The target was the TipAS antibiotic-recognition domain-containing protein of Phytohabitans houttuyneae, or possibly one domain of it: MLEVDEWWAGLTEAERELALRHRDDDPLHAEVVRQLYTPGAMWGEPARNGRGVDRWHWAPEVRDFLAGGCE

The starting design was an 82-residue minibinder: SAAFIRRLKRLLKNLLRKFYKAIKMRRGPKQFVIQFKSFASFLKAQKKGLSEEDIEELEEMEEELEEAIEEAEALAAAEAAQ

Structure prediction before any mutation:
Amino acid sequence: MLEVDEWWAGLTEAERELALRHRDDDPLHAEVVRQLYTPGAMWGEPARNGRGVDRWHWAPEVRDFLAGGCE
Amino acid sequence: SAAFIRRLKRLLKNLLRKFYKAIKMRRGPKQFVIQFKSFASFLKAQKKGLSEEDIEELEEMEEELEEAIEEAEALAAAEAAQ
Repeated sequence: MLEVDEWWAGLTEAERELALRHRDDDPLHAEVVRQLYTPGAMWGEPARNGRGVDRWHWAPEVRDFLAGGCE
Repeated sequence: SAAFIRRLKRLLKNLLRKFYKAIKMRRGPKQFVIQFKSFASFLKAQKKGLSEEDIEELEEMEEELEEAIEEAEALAAAEAAQ
């Protein structure tokens, strides 16, 4: 679904720095999501019982890429 | 801001294009239901602090996503019935 290499290539230098800085975050901070959201790059969990907190996570393939595949 | 809204509209347009291409190739719609719902949740979370005009733009995008979700779910249900 998401082509991680294409996603990465489409980011600005500042966006790449932001992604690397937050590569280990779980969940992702809302401002990181706002700046970097792309369908398939991160996933949100439904807030429970209408008292929602948006909990966003890197897609597994993106987390793996950021951990060591972005050289 | 207008740049932010334009970016989100581009993301939606691209996602819908991929969906209709996938359906044409008889690829399962289930993965798209997940992506559409995730995008809708993202849009809802972005409304805080935006102007009324920008919120209206996001709500139009949410409506478009809701229609796409219904279509994708119907196709997924049809596939499961086979």

The site on the target comprised helical residues Val33 and Arg34, a loop containing Tyr37, Thr38 and Pro39, and strand residues Met42, Trp43, Gly44 and Trp56, along with Met1 and Val53 in other loops. The binder's first helix lay against Arg34 and the Tyr37 loop, while its second also reached the tryptophans. All structures, and all gains or losses in binding, were computed rather than measured. Each round changed the incumbent, the best binder up to that point.

Round 1 tested Phe39Tyr + Phe42Leu in the second helix. Phe39 had touched target Tyr37 and Pro39, and Phe42 had nestled among target Val33, Arg34, Tyr37 and Trp56. Put simply, the pair was predicted to make the binder stick far less tightly. No reliable bound structure emerged. Either the added hydroxyl or the lost ring could have spoiled the packing.

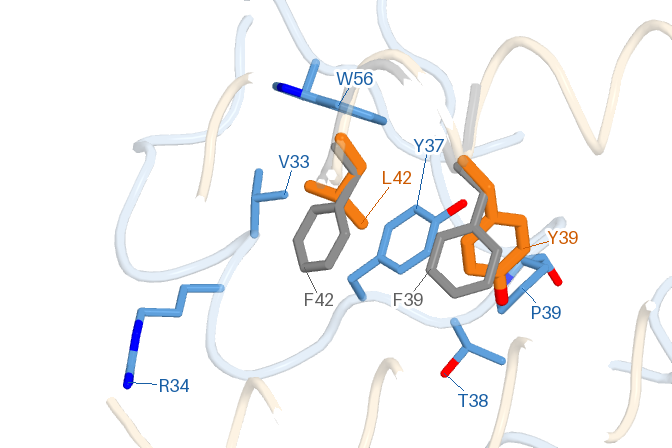
Phe39Tyr + Phe42Leu are overlaid on the earlier pose near target Tyr37, Pro39 and Trp56, with old side chains gray, new ones orange and target residues blue. Throughout, dashed lines are the polar contacts of just the one model drawn; only those that persist from model to model count as bonds in the text.

Round 2 combined Leu11Phe + Gln35Trp. Leu11, in the first helix, had rested on target Thr38 and Pro39, and Gln35, in the second, on target Met1 and Trp43. For this variant, the modelled interface bound far worse. The binder could not be placed with confidence, perhaps because the larger side chains crowded the interface.

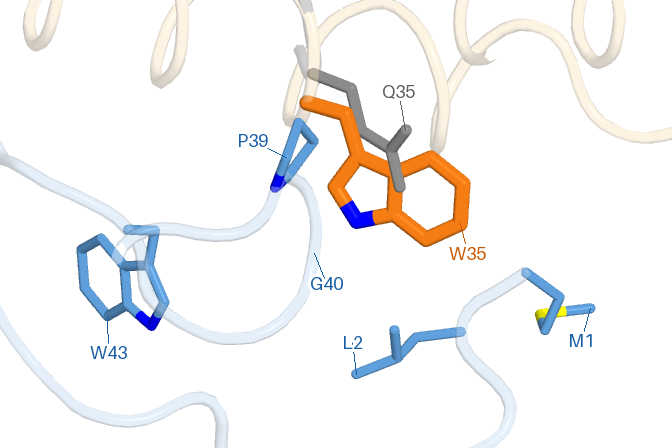
Gln35Trp is shown with target Met1, Pro39 and Trp43.

Round 3 made Gln31Asn, shortening a second-helix residue that had only grazed target Met1. Carrying it, the binder was expected to bind about as well as the incumbent, which was retained. Asn31 settled against Met1, but that contact apparently added little.

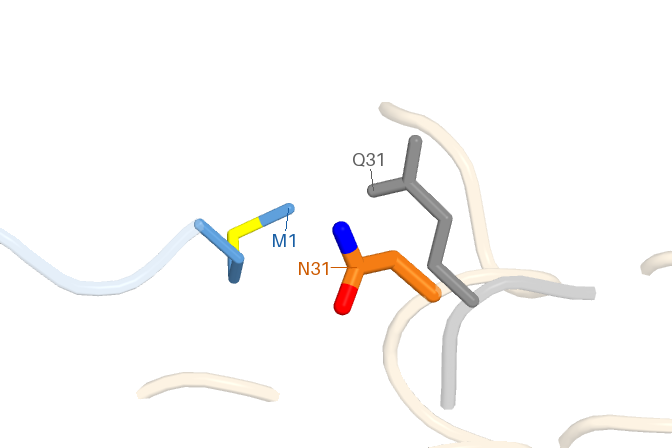
Gln31Asn appears beside target Met1.

Round 4 took Leu11Phe alone, at the position facing target Thr38 and Pro39. The change made the binder's predicted hold on the target weaker. Phe11 kept those partners, and binder Ser38 gained a hydrogen bond to the target's Gly44 backbone. However, binder Arg7 lost its hydrogen bond to the target's Tyr37 backbone, and binder Leu15 left Pro39. The ring probably disturbed the seating of the first helix.

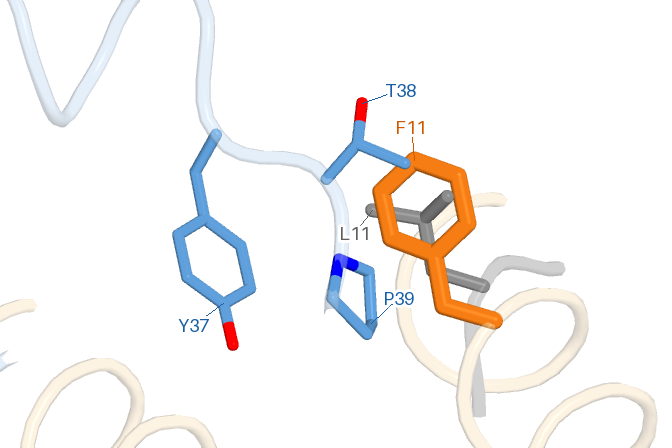
Leu11Phe is drawn with target Tyr37, Thr38 and Pro39.

Round 5 paired Leu11Ala + Lys18Arg in the first helix, where Leu11 had covered target Thr38 and Pro39 and Lys18 had scarcely reached target Met1. In short, computed binding became much weaker. Ala11 retained only Pro39, while binder Arg18 and Arg7 gained hydrogen bonds to the target backbone at Met1 and Arg34, respectively. Lost nonpolar packing may have outweighed these bonds, although the two changes were not separated.

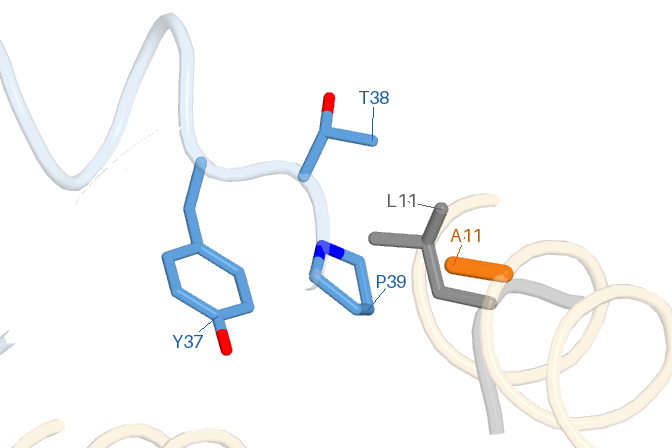
Leu11Ala is shown against target Tyr37, Thr38 and Pro39.

Round 6 tried Leu11Met at the same contact with target Thr38 and Pro39. For this variant, the interface was predicted to bind worse. Met11 touched target Tyr37 and Pro39, and binder Arg7 gained a hydrogen bond to the target's Arg34 backbone. Since methionine is also hydrophobic and similar in size, leucine's branched shape seemed to matter.

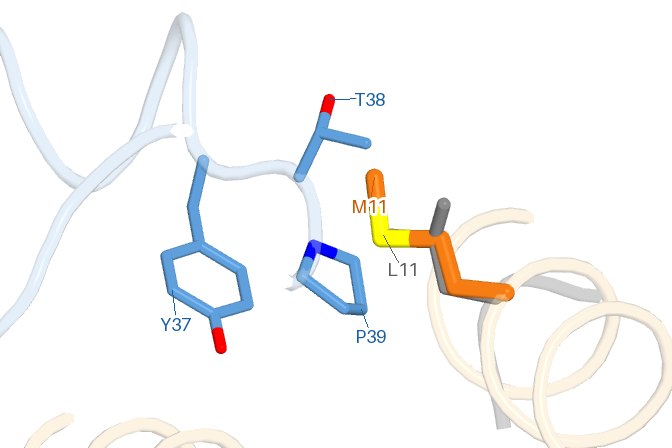
Leu11Met appears with target Tyr37, Thr38 and Pro39.

Round 7 introduced Phe4Leu early in the first helix, where the ring had lain against target Arg34. With this change, the modelled binder bound far worse than the incumbent. Leu4 hardly reached Arg34. An aromatic ring offers arginine a broad face and can attract its positive charge, which probably explained why leucine was a poor substitute.

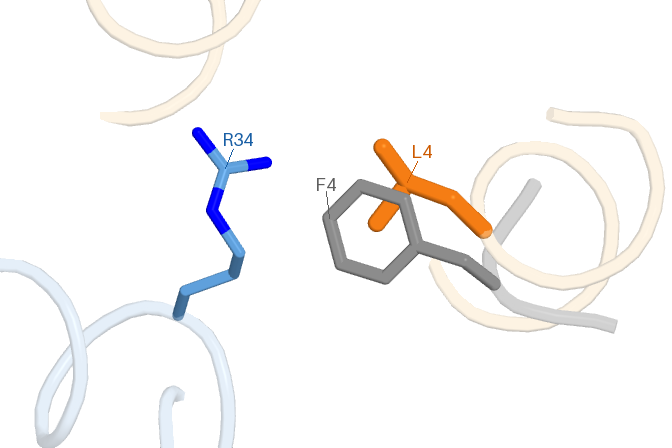
Phe4Leu is drawn beside target Arg34.

Round 8 tested Arg7Leu + Phe39Tyr. Arg7, in the first helix, had hydrogen-bonded to the backbone of target Tyr37, and Phe39 had leaned on that tyrosine and target Pro39. The pair made predicted binding much poorer, and no dependable pose was found. Leucine's side chain cannot donate a hydrogen bond, and a tyrosine hydroxyl can be costly to bury, so either change might have been responsible.

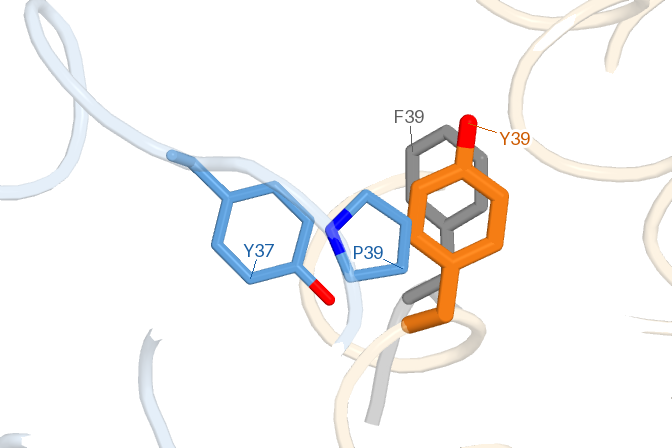
Phe39Tyr is shown with target Tyr37 and Pro39.

Round 9 made Phe42Trp, enlarging the ring that sat among target Val33, Arg34, Tyr37 and Trp56. Put simply, the binder was expected to stick far less tightly. Its position on the target became uncertain, suggesting that a space suited to phenylalanine could not accommodate the larger indole.

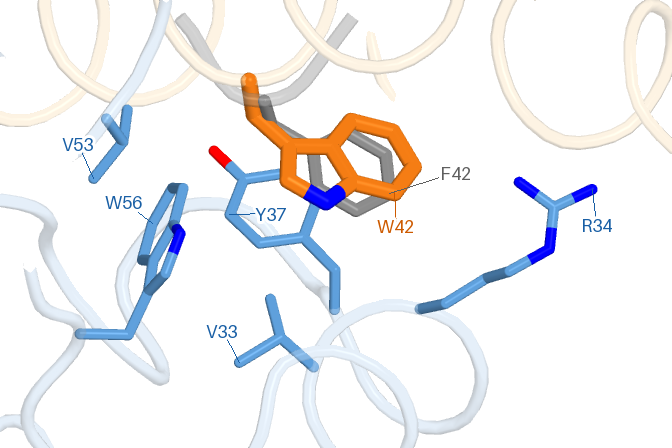
Phe42Trp appears among target Val33, Arg34, Tyr37, Val53 and Trp56.

Round 10 introduced Gln46Glu in the second helix, where glutamine had rested against target Arg34. For this variant, the computed interface bound worse, and the starting design remained the incumbent. Glu46 kept the packing and added a salt bridge to Arg34, so the contacts did not explain the decline. Possibly the ion pair failed to repay the cost of stripping water from the charges.

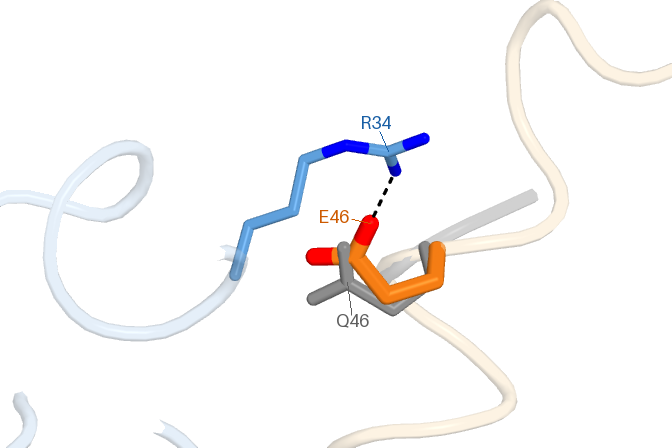
Gln46Glu is drawn next to target Arg34.

Round 11 combined Gln35Glu + Ala45Gln in the second helix. Gln35 had touched target Met1 and Trp43, whereas Ala45 had no consistent partner. Carrying both, the binder was predicted to bind better than the incumbent and replaced it. Glu35 kept the same neighbours, while Gln45 lay against target Val53 and hydrogen-bonded to its backbone and to target Trp56. The longer reach at position 45 was a plausible cause, but neither change was tested alone.

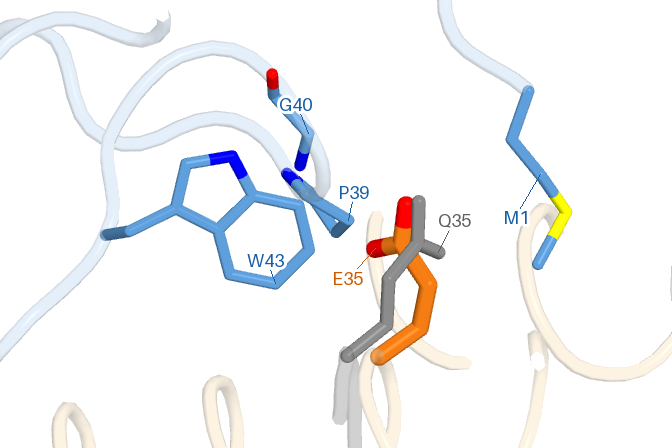
Gln35Glu is shown near target Met1, Pro39 and Trp43.

Round 12 tried Ser38Asn, at a second-helix position that had touched target Trp43. The change strengthened predicted binding and was carried forward. Asn38 hydrogen-bonded to the target backbone at Met42 and Gly44 and fitted against target Trp43 and Trp56. Binder Leu11 gained contact with target Tyr37, although a backbone hydrogen bond from binder Phe39 to that tyrosine disappeared. An amide can both donate and accept hydrogen bonds, which probably suited the strand's available backbone groups.

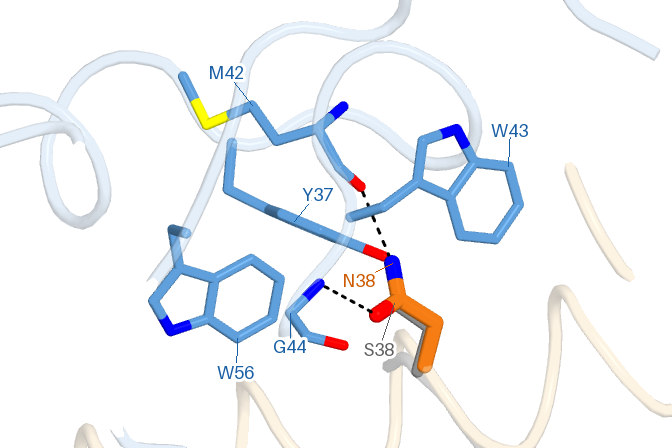
Ser38Asn appears with target Met42, Trp43, Gly44 and Trp56.

Round 13 reversed a first-helix charge with Lys18Glu, where lysine had just brushed target Met1. In short, the binder was expected to stick much as before, and the incumbent stayed. Glu18 made equally little contact, so charge seemed unimportant at this edge of the interface.

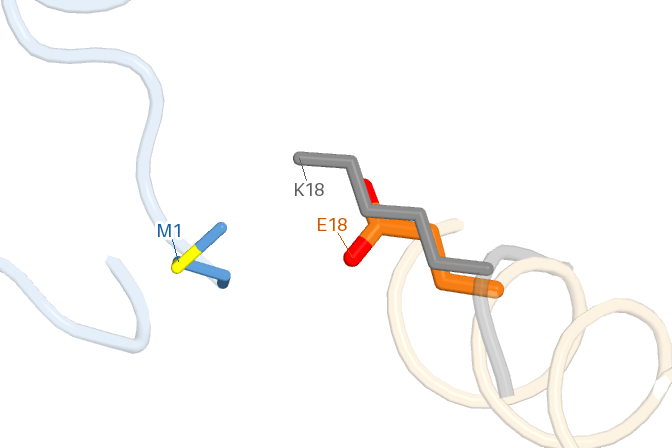
Lys18Glu is drawn near target Met1.

Round 14 paired Pro29Leu + Asn38His in the second helix. Pro29 had no lasting target contact, while Asn38 had bonded to target Met42 and Gly44 and touched Trp43 and Trp56. For this variant, the modelled interface bound worse. Leu29 found no steady partner, and His38 kept the tryptophans and the Gly44 bond but lost the Met42 bond. Binder Phe39 regained its backbone bond to target Tyr37, yet binder Leu11 left that tyrosine, and binder Ile34 and Glu35 left target Trp43. Histidine may have fitted the strand less well, though an effect of replacing the proline could not be excluded.

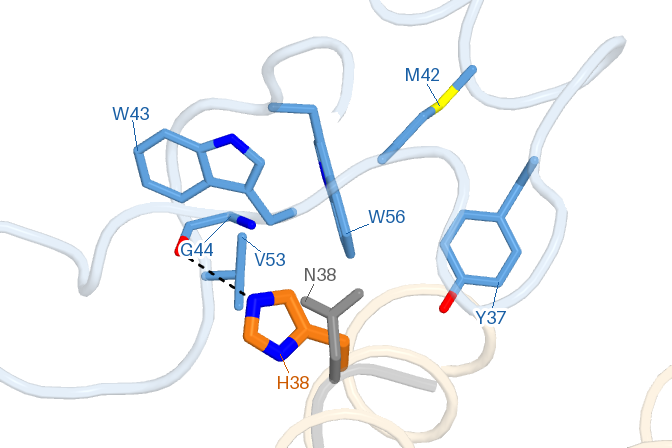
Asn38His is shown with target Met42, Trp43, Gly44 and Trp56.

Round 15 tested Glu35Asp + Phe42Asp. In the incumbent, Glu35 lay against target Trp43, and Phe42 against target Val33, Arg34, Tyr37 and Trp56. Carrying the two aspartates, the binder was computed to bind far worse and had no well-defined placement. Putting a small, charged group in largely nonpolar surroundings at position 42 was a likely cause, although the shortening at 35 may have contributed.

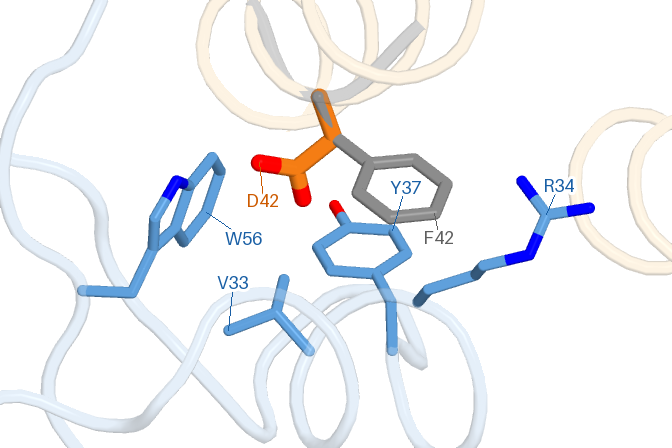
Phe42Asp is overlaid on the earlier pose among target Val33, Arg34, Tyr37 and Trp56.

Round 16 made Leu11Tyr, replacing a leucine that now spanned target Tyr37, Thr38 and Pro39. The change lowered predicted affinity. Tyr11 held only Thr38 and Pro39, and binder Leu15 lost Pro39, although binder Arg7 gained a hydrogen bond to the target's Arg34 backbone. As with phenylalanine, a ring here appeared to lift the nearby leucine off the loop.

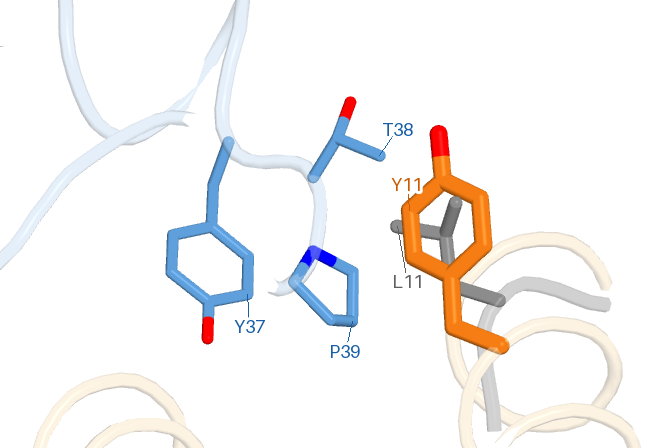
Leu11Tyr appears beside target Tyr37, Thr38 and Pro39.

Round 17 introduced Phe39Val, where the ring had met target Tyr37 and Pro39. Put simply, the modelled binder stuck less tightly. Val39 retained both partners, but binder Leu11 lost target Thr38. New hydrogen bonds joined binder Arg7 to the target's Arg34 backbone and binder Asn38 to Tyr37. Valine presumably filled the space less completely, despite touching the same residues.

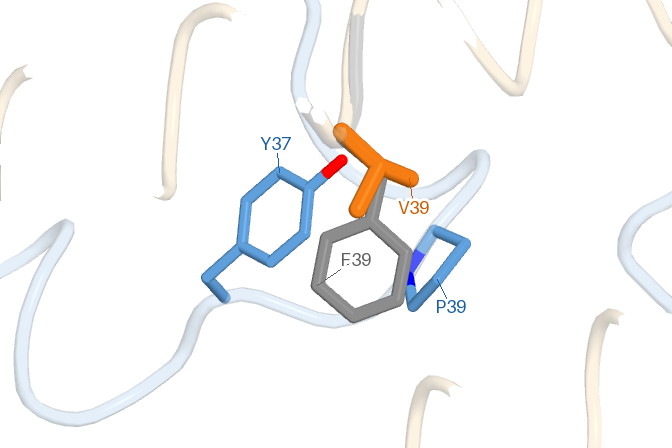
Phe39Val is drawn with target Tyr37 and Pro39.

Round 18 combined Phe42Leu + Gln45Met. Phe42 had contacted target Val33, Arg34, Tyr37 and Trp56, and Gln45 had both touched and hydrogen-bonded to target Val53 and Trp56. For this variant, the interface was expected to bind far worse. Leu42 kept only Tyr37 and Trp56, while Met45 met Val33 and Trp56 without hydrogen bonds. Binder Leu11 and Ser41 also lost target Thr38 and Val53, respectively. Reduced packing and missing polar bonds could each have contributed.

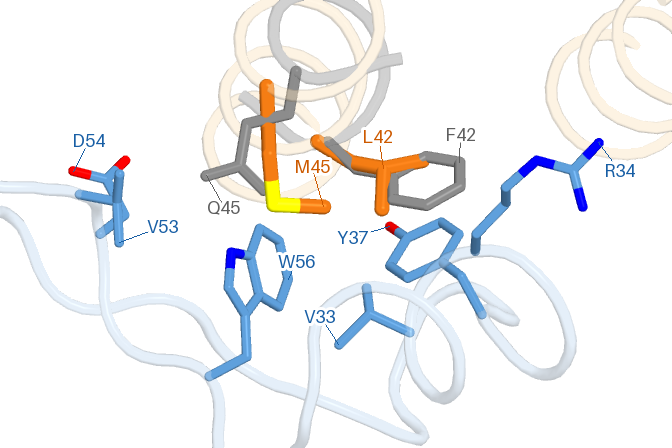
Phe42Leu + Gln45Met are shown among target Val33, Arg34, Tyr37, Val53 and Trp56.

Round 19 tested Asn38Leu + Phe42Asp. Asn38 had bonded to the target backbone at Met42 and Gly44, and Phe42 had occupied its place between target Val33, Arg34, Tyr37 and Trp56. Carrying the pair, the binder was predicted to bind far worse than the incumbent. No trustworthy complex emerged, plausibly because leucine could not bond to the strand and aspartate could not replace the ring's packing.

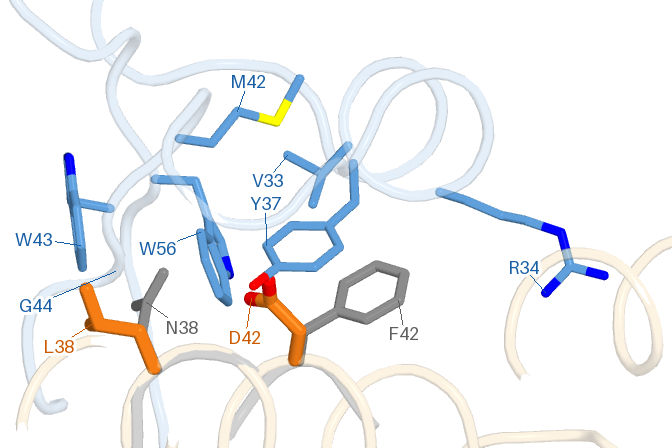
Asn38Leu + Phe42Asp are overlaid on the earlier pose near target Val33, Tyr37, Met42, Gly44 and Trp56.

The best design overall came from round 12. It carried Gln35Glu + Ser38Asn + Ala45Gln, had a confidently modelled interface and was predicted to bind far better than the starting design.

Its sequence was: SAAFIRRLKRLLKNLLRKFYKAIKMRRGPKQFVIEFKNFASFLKQQKKGLSEEDIEELEEMEEELEEAIEEAEALAAAEAAQ

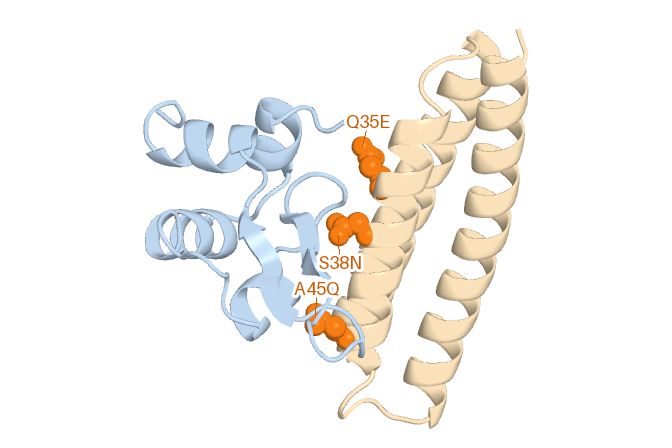
The whole final complex is shown with the target pale blue, the binder pale orange and the side chains changed by Gln35Glu + Ser38Asn + Ala45Gln as orange spheres.

Against this target, the predictions favored closely fitted nonpolar side chains bordered by hydrogen bonds to the target backbone. On the binder's first helix, that meant an aromatic Phe4 against target Arg34, Arg7 bonding to the backbone of target Tyr37, and Leu11 and Leu15 covering the loop around target Pro39. On the second helix, it meant Phe39 against target Tyr37 and Pro39, and Phe42 between target Val33, Arg34, Tyr37 and Trp56. Amides were favored alongside these rings: Asn38 for the target strand at Met42 and Gly44, neutral Gln46 beside target Arg34, and Gln45 for target Val53 and Trp56, although Gln45 showed its benefit only together with Glu35.

Binder positions 18 and 31 tolerated the single changes tried. The predictions disfavored every replacement tested for Leu11, smaller side chains at 4 and 39, a larger ring at 42 and a negative charge at 46, as well as every pair that put leucine or aspartate at 42 or tyrosine at 39. They favored added hydrogen bonds only where the existing nonpolar fit was preserved.